# Fitting a nanobody to the helical surface of CheY

A protein surface that mixes nonpolar and charged groups poses a double problem. A binder gains by shielding the nonpolar groups from water, but must offer new partners to any polar groups it covers. The site considered here, on the chemotaxis response regulator CheY from Paraglaciecola, places methionine, leucine and isoleucine near an arginine and several glutamates.

Target sequence: MDKMRPILVVDDVEAICTFISTVLQGNGYLQVDSASNSAEVMARVCRKDYQLILMDIKLPQVDGLELLSILHEEIPKAKIVMCSADTSEETVNLAYEIGAVGFLEKPVTPMSLLSLMERL

Starting nanobody (VHH): EVQLVESGGGVVQPGGSLRLSCAASGSISSIDYMAWYRQAPGKQRELVALITSRGSSLSADSVKGRFTISRVNAKDTVYLQMNSLRPEDTALYYCYMFEADPDEEYQYWGQGTLVTVSS

Predicted starting complex, target first:
């Protein structure tokens, strides 16, 4: 991943957004933004061309997999990685079918996150 | 500056249908997405449905399969078709439009139209 291009972290838990952002920033990623709901995600992506979006499947009021579908259609150049405690084969396969390029099991660790960043 | 006026609210029986309309005072061609929100007494305002300028849409889990957002650019109008209405859908419904560029964000809200679902 390009360390100069923006990344968006999407989770309704502020501490998770702060943790992921801190790990990325400590590894040289200069632009890390966060969003906690679908309206904020839409506002963020209207303003910046994110290279990567790390998005929790569980968001307030809206299914994160449905939001993934919209983002894949609207910003196909952005790489989208889903985050979830549910790692069932069905959920993982559905995320990839919709357009995710990666999947992270929660709780996210520095190792799992940075390992993913190397593969992207 | 865009001004939004909602219409179509009213009283309806459970299982009934309503169509809400949101007329914009200007062209909506620069709008990035449009939405309907609602606020029931004693609750916070919540997203109901959203549609992008390219026509992609989503609905909140609570109304999925029953409500459909749509737009007609030639009329600068956004619609919410509400089917299979339930008492819990009773709320003040707000039209919302969002426009952004790299430097600024613009949010436009209507005054709301009341929907009451009761027997």
């Amino acid at each position: 991943m390009d360390k100069m291009r923006p990344i968006l972290v999407v989770d309704d838990v502020e501490a998770i957004c702060t943790f992921i952002s801190t790990v990325l920033q400590g590894n040289g990623y200069l632009q890390v933004d966060s969003a906690s709901n679908s309206a904020e995600v839409m506002a963020r992506v209207c303003r910046k061309d994110y290279q990567l979006i790390l998005m929790d499947i569980k968001l307030p009021q809206v299914d994160g997999l449905e939001l993934l579908s919209i983002l894949h259609e609207e910003i196909p150049k952005a790489k989208i990685v889903m985050c979830s405690a549910d790692t069932s084969e069905e959920t993982v396969n559905l995320a990839y079918e919709i357009g995710a390029v990666g999947f992270l099991e929660k709780p996210v660790t520095p190792m799992s996150l940075l390992s993913l960043m190397e593969r992207l | 500056e865009v001004q939004l006026v909602e219409s179509g609210g009213g009283v309806v029986q459970p299982g009934g249908s309503l169509r809400l309309s949101c007329a914009a005072s200007g062209s909506i061609s620069s709008i990035d997405y449009m939405a309907w929100y609602r606020q029931a007494p004693g609750k916070q305002r919540e997203l109901v449905a959203l549609i992008t300028s390219r026509g992609s849409s989503l609905s909140a889990d609570s109304v999925k399969g029953r409500f459909t957002i749509s737009r007609v650019n030639a009329k600068d109008t956004v619609y919410l078709q509400m089917n299979s209405l339930r008492p819990e859908d009773t709320a003040l419904y707000y039209c919302y439009m969002f426009e952004a560029d790299p430097d600024e964000e613009y949010q436009y809200w209507g005054q709301g139209t009341l929907v009451t679902v009761s027997s």

All structures and binding outcomes below are computed, and none is measured. Residues are numbered sequentially along each chain, without an antibody numbering scheme, and belong to the nanobody unless labeled as the target's.

In the starting model, CDR1 meets target M42 and C46, CDR2 lies along the helix bearing target E66, I70, E73 and E74, and CDR3 reaches target A43, C46 and R47. Each variant is made from and compared with the working design, the best sequence so far.

## S57G/F98Q

In the prediction, the S57G/F98Q mutant looks like a large step backward. F98 in CDR3 originally rests against target A43 and C46, while S57 in CDR2 only grazes target E66 and I70. The variant cannot be placed reliably on the target. Glutamine may cover the nonpolar patch poorly, and glycine may loosen the backbone, but their effects cannot be separated.

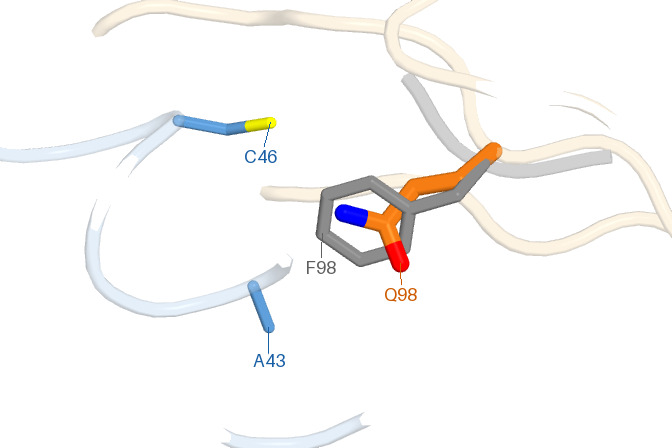
F98Q is overlaid on the earlier pose beside target A43 and C46, with the old side chain gray, the new one orange and target residues blue. Dashes in these pictures mark polar contacts in a single prediction; only those that persist from model to model count as bonds in the text.

## S56W

S56W is predicted to be unfavorable for binding. The serine in CDR2 hydrogen-bonds to target E73 and E74, whereas tryptophan simply lies against them. Added surface apparently does not repay the loss of a hydroxyl partner for these carboxylates.

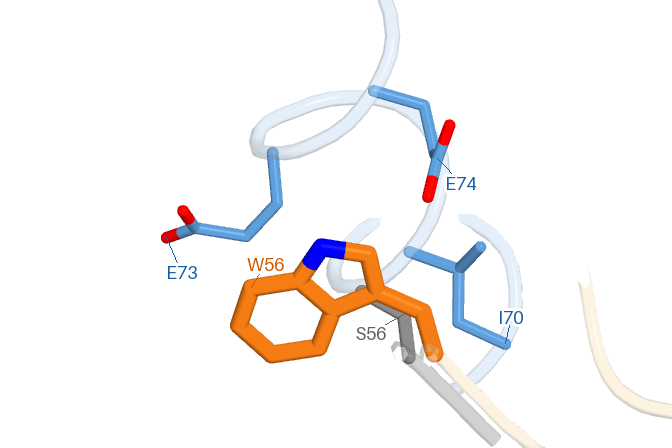
S56W is shown with target I70, E73 and E74.

## D103E

Modelled binding after D103E is essentially unchanged. The backbone of D103 in CDR3 hydrogen-bonds to target R47, which the longer glutamate only brushes. That bond seems to contribute little, at least while the negative charge remains. The mutation is not kept.

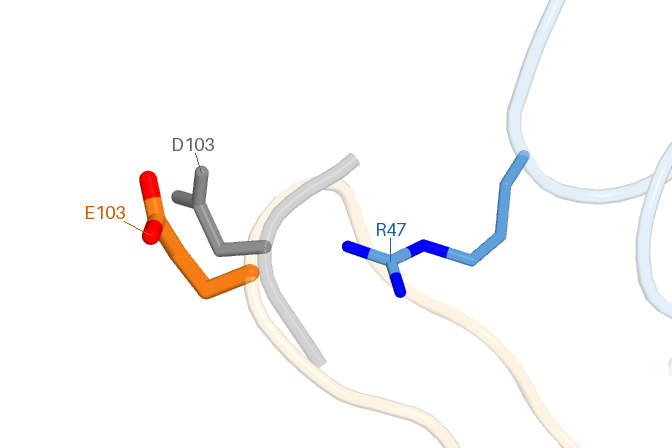
D103E is shown with target R47.

## T52R

Introducing T52R sharply lowers predicted affinity. T52 in CDR2 both touches and hydrogen-bonds to target E74. Arginine might seem a natural partner for glutamate, yet no dependable bound arrangement emerges. A likely reason is that the long side chain does not fit where threonine does.

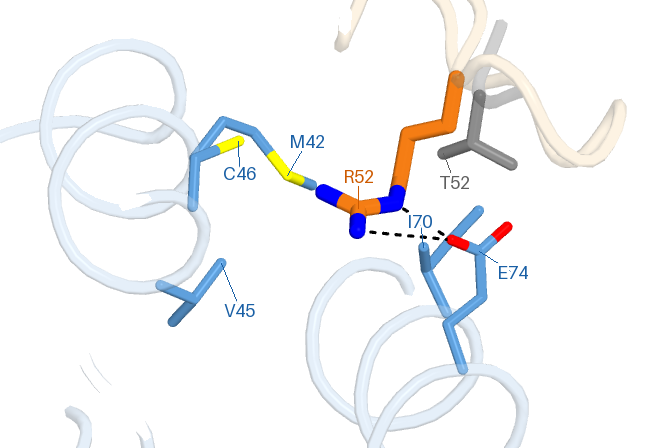
T52R is shown with target M42, V45, C46, I70 and E74.

## L58Q

The L58Q variant's affinity is expected to sink far below that of the working design. L58 in CDR2 nestles among target V62, E66, L67 and I70, and with glutamine the binding geometry becomes uncertain. The two side chains are similar in size, which suggests that the cost lies in putting an amide into largely nonpolar surroundings.

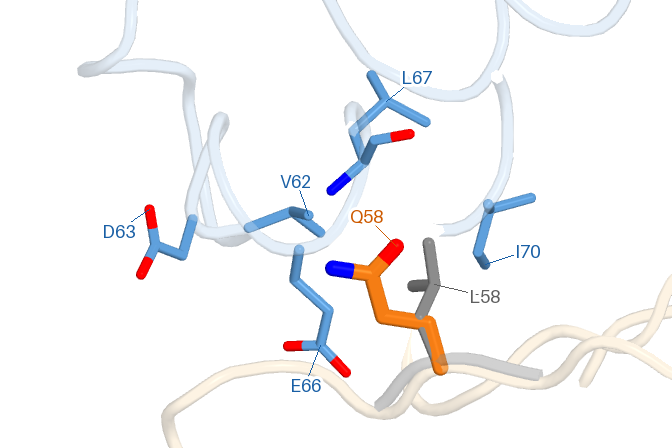
L58Q is overlaid on the earlier pose with target V62, D63, E66, L67 and I70.

## S56H/S57T

The S56H/S57T mutant looks like a wash in the calculation. H56 preserves serine's hydrogen bonds to target E73 and E74 and adds packing against both. T57 skims target I70 but loses serine's faint contact with target E66. The extra packing brings no net gain in this pairing, so the starting sequence remains the working design.

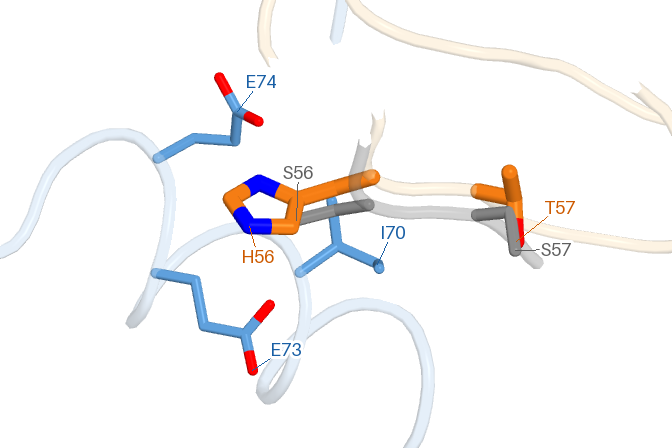
S56H and S57T are shown with target I70, E73 and E74.

## T52N

T52N is computed to be strongly unfavorable for binding. Asparagine could in principle replace threonine's hydrogen bond to target E74, but the variant yields no convincing complex. Taken with T52R, this suggests that the position needs threonine's compact, branched shape as well as a donor.

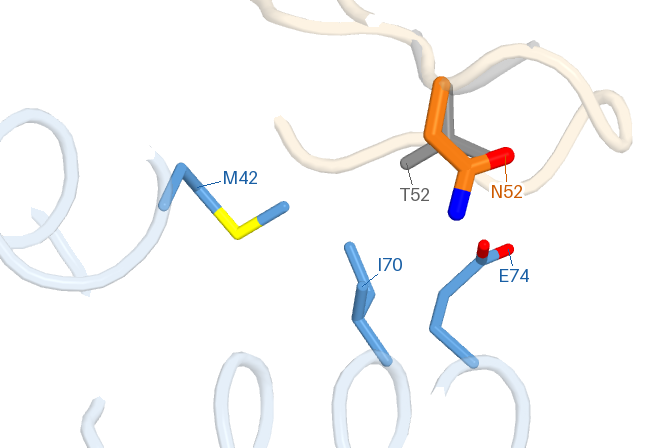
T52N is overlaid on the earlier pose with target M42, I70 and E74.

## S56H/S59T

Predicted binding improves after S56H/S59T. H56 keeps the hydrogen bond to target E74, gives up the one to target E73, and lays its ring against target I70 and E73. In CDR2, S59 lightly touches target E66, and T59 extends that marginal contact to target V62.

Histidine plausibly helps by combining a donor with a packing surface. However, it brought no gain alongside S57T, so the credit belongs to the pair. Both mutations enter the working design.

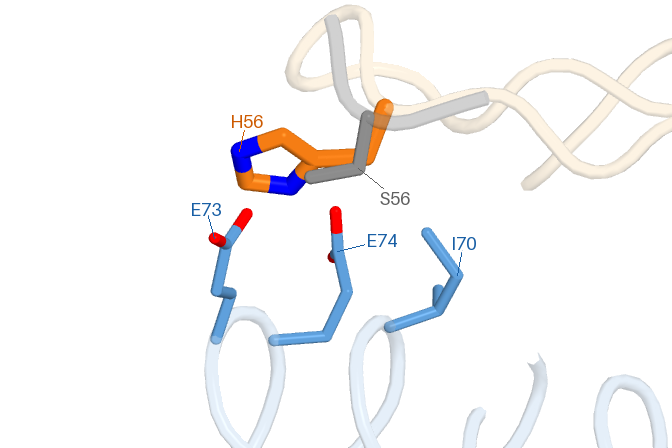
S56H is shown with target I70, E73 and E74.

## Y33R

Introducing Y33R greatly lowers computed affinity. Y33 in CDR1 leans on target M42 and hydrogen-bonds to the backbone of target A39. With arginine, the model finds no trustworthy placement. A flexible, charged side chain is probably a poor substitute for an aromatic ring on this nonpolar stretch of helix.

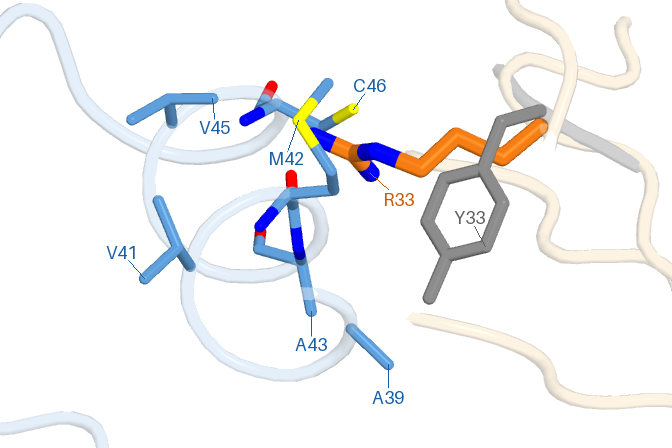
Y33R is overlaid on the earlier pose with target residues including A39, M42, A43 and C46.

## H56Y

The H56Y variant's affinity is predicted to fall below that of the working design. Tyrosine retains the packing against target I70 and E73, but its hydrogen bond goes to target E73 instead of E74. As with S56W, the setback accompanies loss of the bond to target E74, suggesting that this glutamate is the more valuable partner.

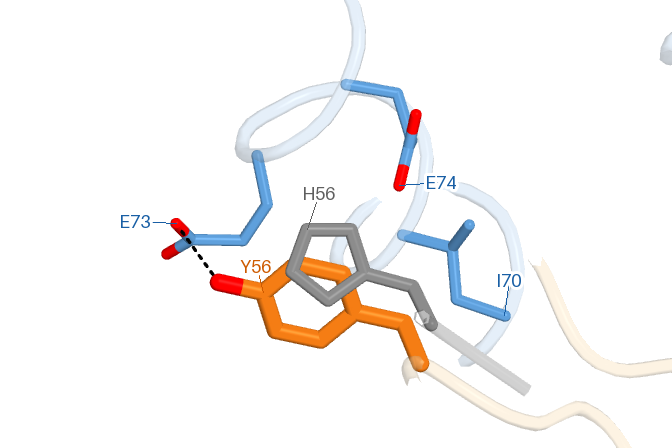
H56Y is shown with target I70, E73 and E74.

## L50R

As modelled, the L50R mutant looks like a major setback. L50 in CDR2 sits against target M42, and the arginine variant has no well-defined bound position. Burying a charge beside methionine would cost hydration without supplying a countercharge, which may explain the result.

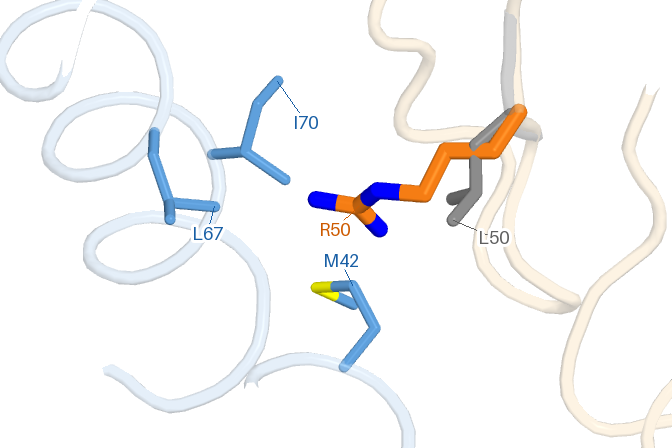
L50R is overlaid on the earlier pose with target M42, L67 and I70.

## Q107H

Q107H is predicted to be favorable for binding. Neither glutamine nor histidine at this CDR3 position makes a persistent contact with the target, so the contacts do not explain the gain. Q107H joins S56H/S59T in the working design.

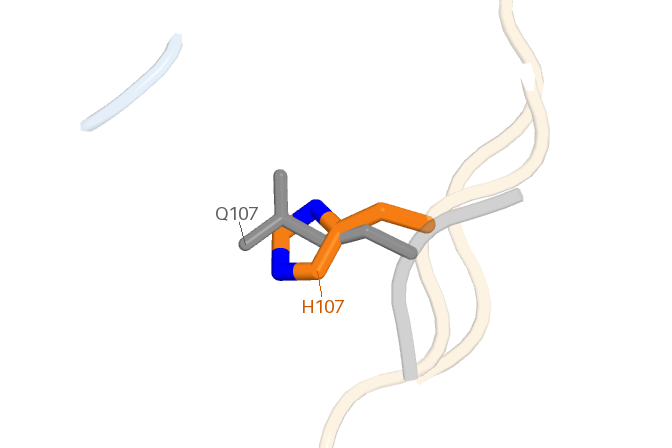
Q107H is shown with no target residue near enough to draw.

## H56S/T59S

Computed binding is reduced after H56S/T59S, which restores both original serines. S56 hydrogen-bonds to target E73 and E74 and touches target I70 and E74, but lacks histidine's packing on target E73. Position 59 stays at the fringe of target V62 and E66.

Elsewhere, the backbone of nanobody L47 gains a hydrogen bond to target Q61, while nanobody E46 loses contact with that residue and L58 parts from target L67. Looser packing may account for the decline, though the two mutations remain unseparated. H56 and T59 stay.

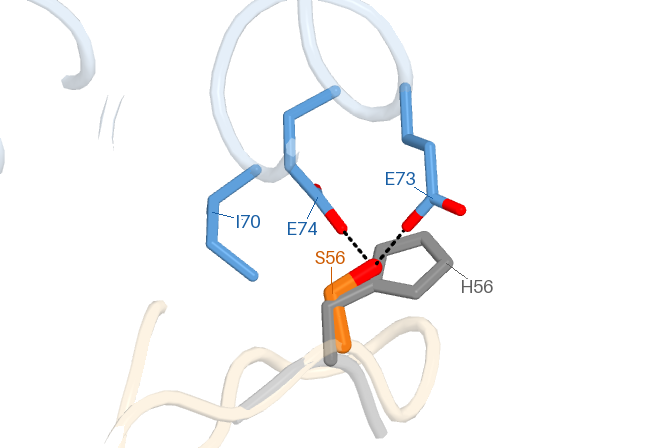
H56S is shown with target I70, E73 and E74.

## R54K/H56W

Introducing R54K/H56W lowers predicted affinity by a wide margin. Lysine at CDR2 position 54 lies against target E74, as arginine does. W56 touches only target E73, giving up histidine's packing on target I70 and E74 and its hydrogen bond to the latter.

Other contacts shift too. Target Q61 trades packing with nanobody E46 for a backbone hydrogen bond from nanobody L47, A100 moves from target R47 to target C46, and the D103 backbone bonds to target R47. The earlier S56W result casts suspicion on tryptophan, although R54K may contribute.

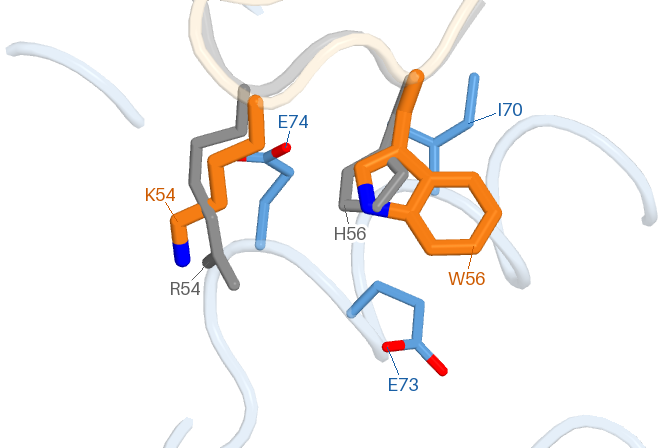
H56W and R54K are shown with target I70, E73 and E74.

## L58Y/P102Q

The L58Y/P102Q variant's affinity is expected to drop far below that of the working design. Beforehand, L58 fits among target V62, E66, L67 and I70, and the backbone of P102 in CDR3 hydrogen-bonds to target R47. Afterward, the complex is too uncertain to assign contacts. Tyrosine may crowd the leucine site, losing proline may relax the loop, or both may occur.

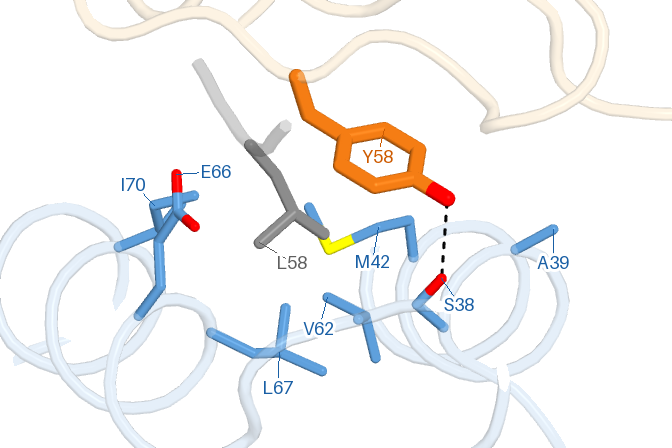
L58Y is shown with target residues including V62, E66, L67 and I70.

## Y33F

In the prediction, the Y33F mutant looks like a large improvement. Removing the hydroxyl sacrifices the hydrogen bond to the backbone of target A39. The ring still covers target M42 and now reaches target A43, while L50 gains contact with target A39.

An interfacial hydrogen bond does not always repay the cost of taking its partners out of water. Here the plain ring seems to allow closer nonpolar packing, a reading that also fits Y33R. Y33F is carried forward.

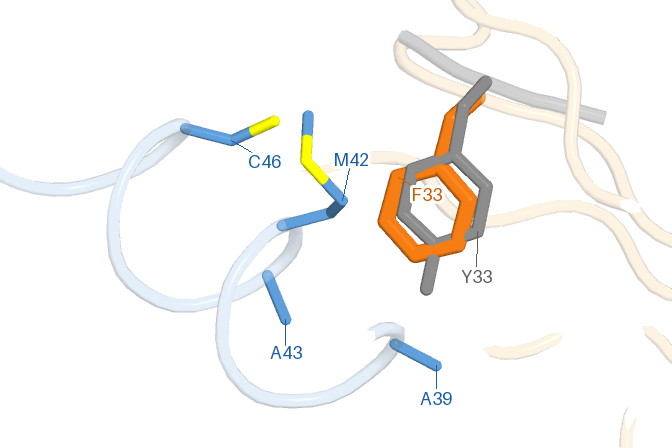
Y33F is shown with target A39, M42, A43 and C46.

## E105A

E105A is computed to be neutral for binding. Alanine at this CDR3 position still touches target R47 but cannot form glutamate's salt bridge, and the P102 backbone also loses its bond to that arginine. Meanwhile F98 shifts from target C46 to target R47, and A100 picks up target C46. Either the repacking compensates or the salt bridge is worth little. The working design retains E105.

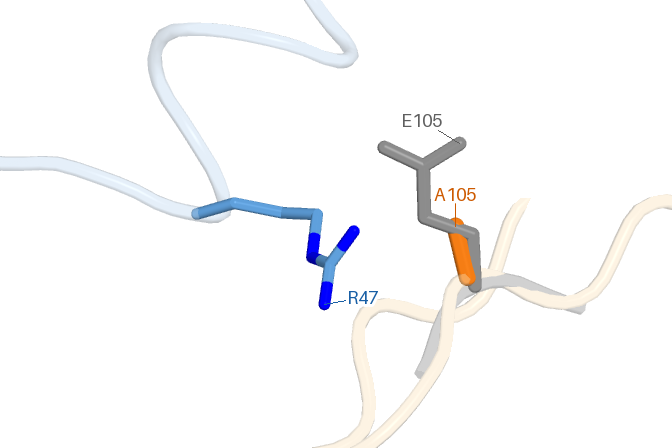
E105A is shown with target R47.

## R54Y/D101S

Predicted binding after R54Y/D101S is about the same. Tyrosine takes over arginine's packing against target E74, and position 101 in CDR3 only grazes target R47 before and after. Framework D61 loses both its contact with target V62 and its proximity to the like-charged target E66, while F98 loses target C46. These changes may offset one another, and a positive charge at position 54 appears dispensable in this pairing. Neither mutation is kept.

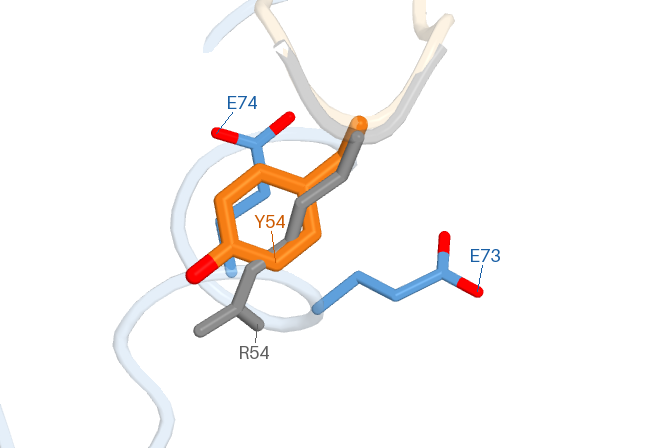
R54Y is shown with target E73 and E74.

## The final design and what the site favors

The best design is Y33F/S56H/S59T/Q107H, which is predicted to bind far better than the starting nanobody and has a confidently modelled interface.

Final sequence: EVQLVESGGGVVQPGGSLRLSCAASGSISSIDFMAWYRQAPGKQRELVALITSRGHSLTADSVKGRFTISRVNAKDTVYLQMNSLRPEDTALYYCYMFEADPDEEYHYWGQGTLVTVSS

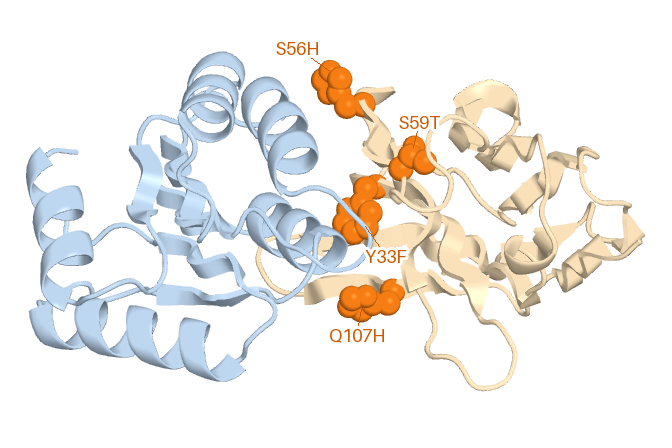
The final complex shows the target in pale blue and the nanobody in pale orange, with the side chains changed by Y33F/S56H/S59T/Q107H as orange spheres.

The predictions favor nonpolar side chains over the target's nonpolar patches: phenylalanine at 33 against target M42 and A43, leucine at 50 against target A39 and M42, and leucine at 58 among target V62, L67 and I70. F98 probably belongs in this group, although it was never changed alone.

Beside target E74, they favor hydrogen-bond donors of suitable shape and reach, namely threonine at 52 and histidine at 56, the latter paired with T59. H107 is preferred for reasons the contacts do not reveal. The acidic residues at 103 and 105, near target R47, tolerate the substitutions tried.

The changes to avoid, by these predictions, are arginine at 33, 50 or 52, an amide at 52 or 58, and a large aromatic residue at 56 that gives up the hydrogen bond to target E74.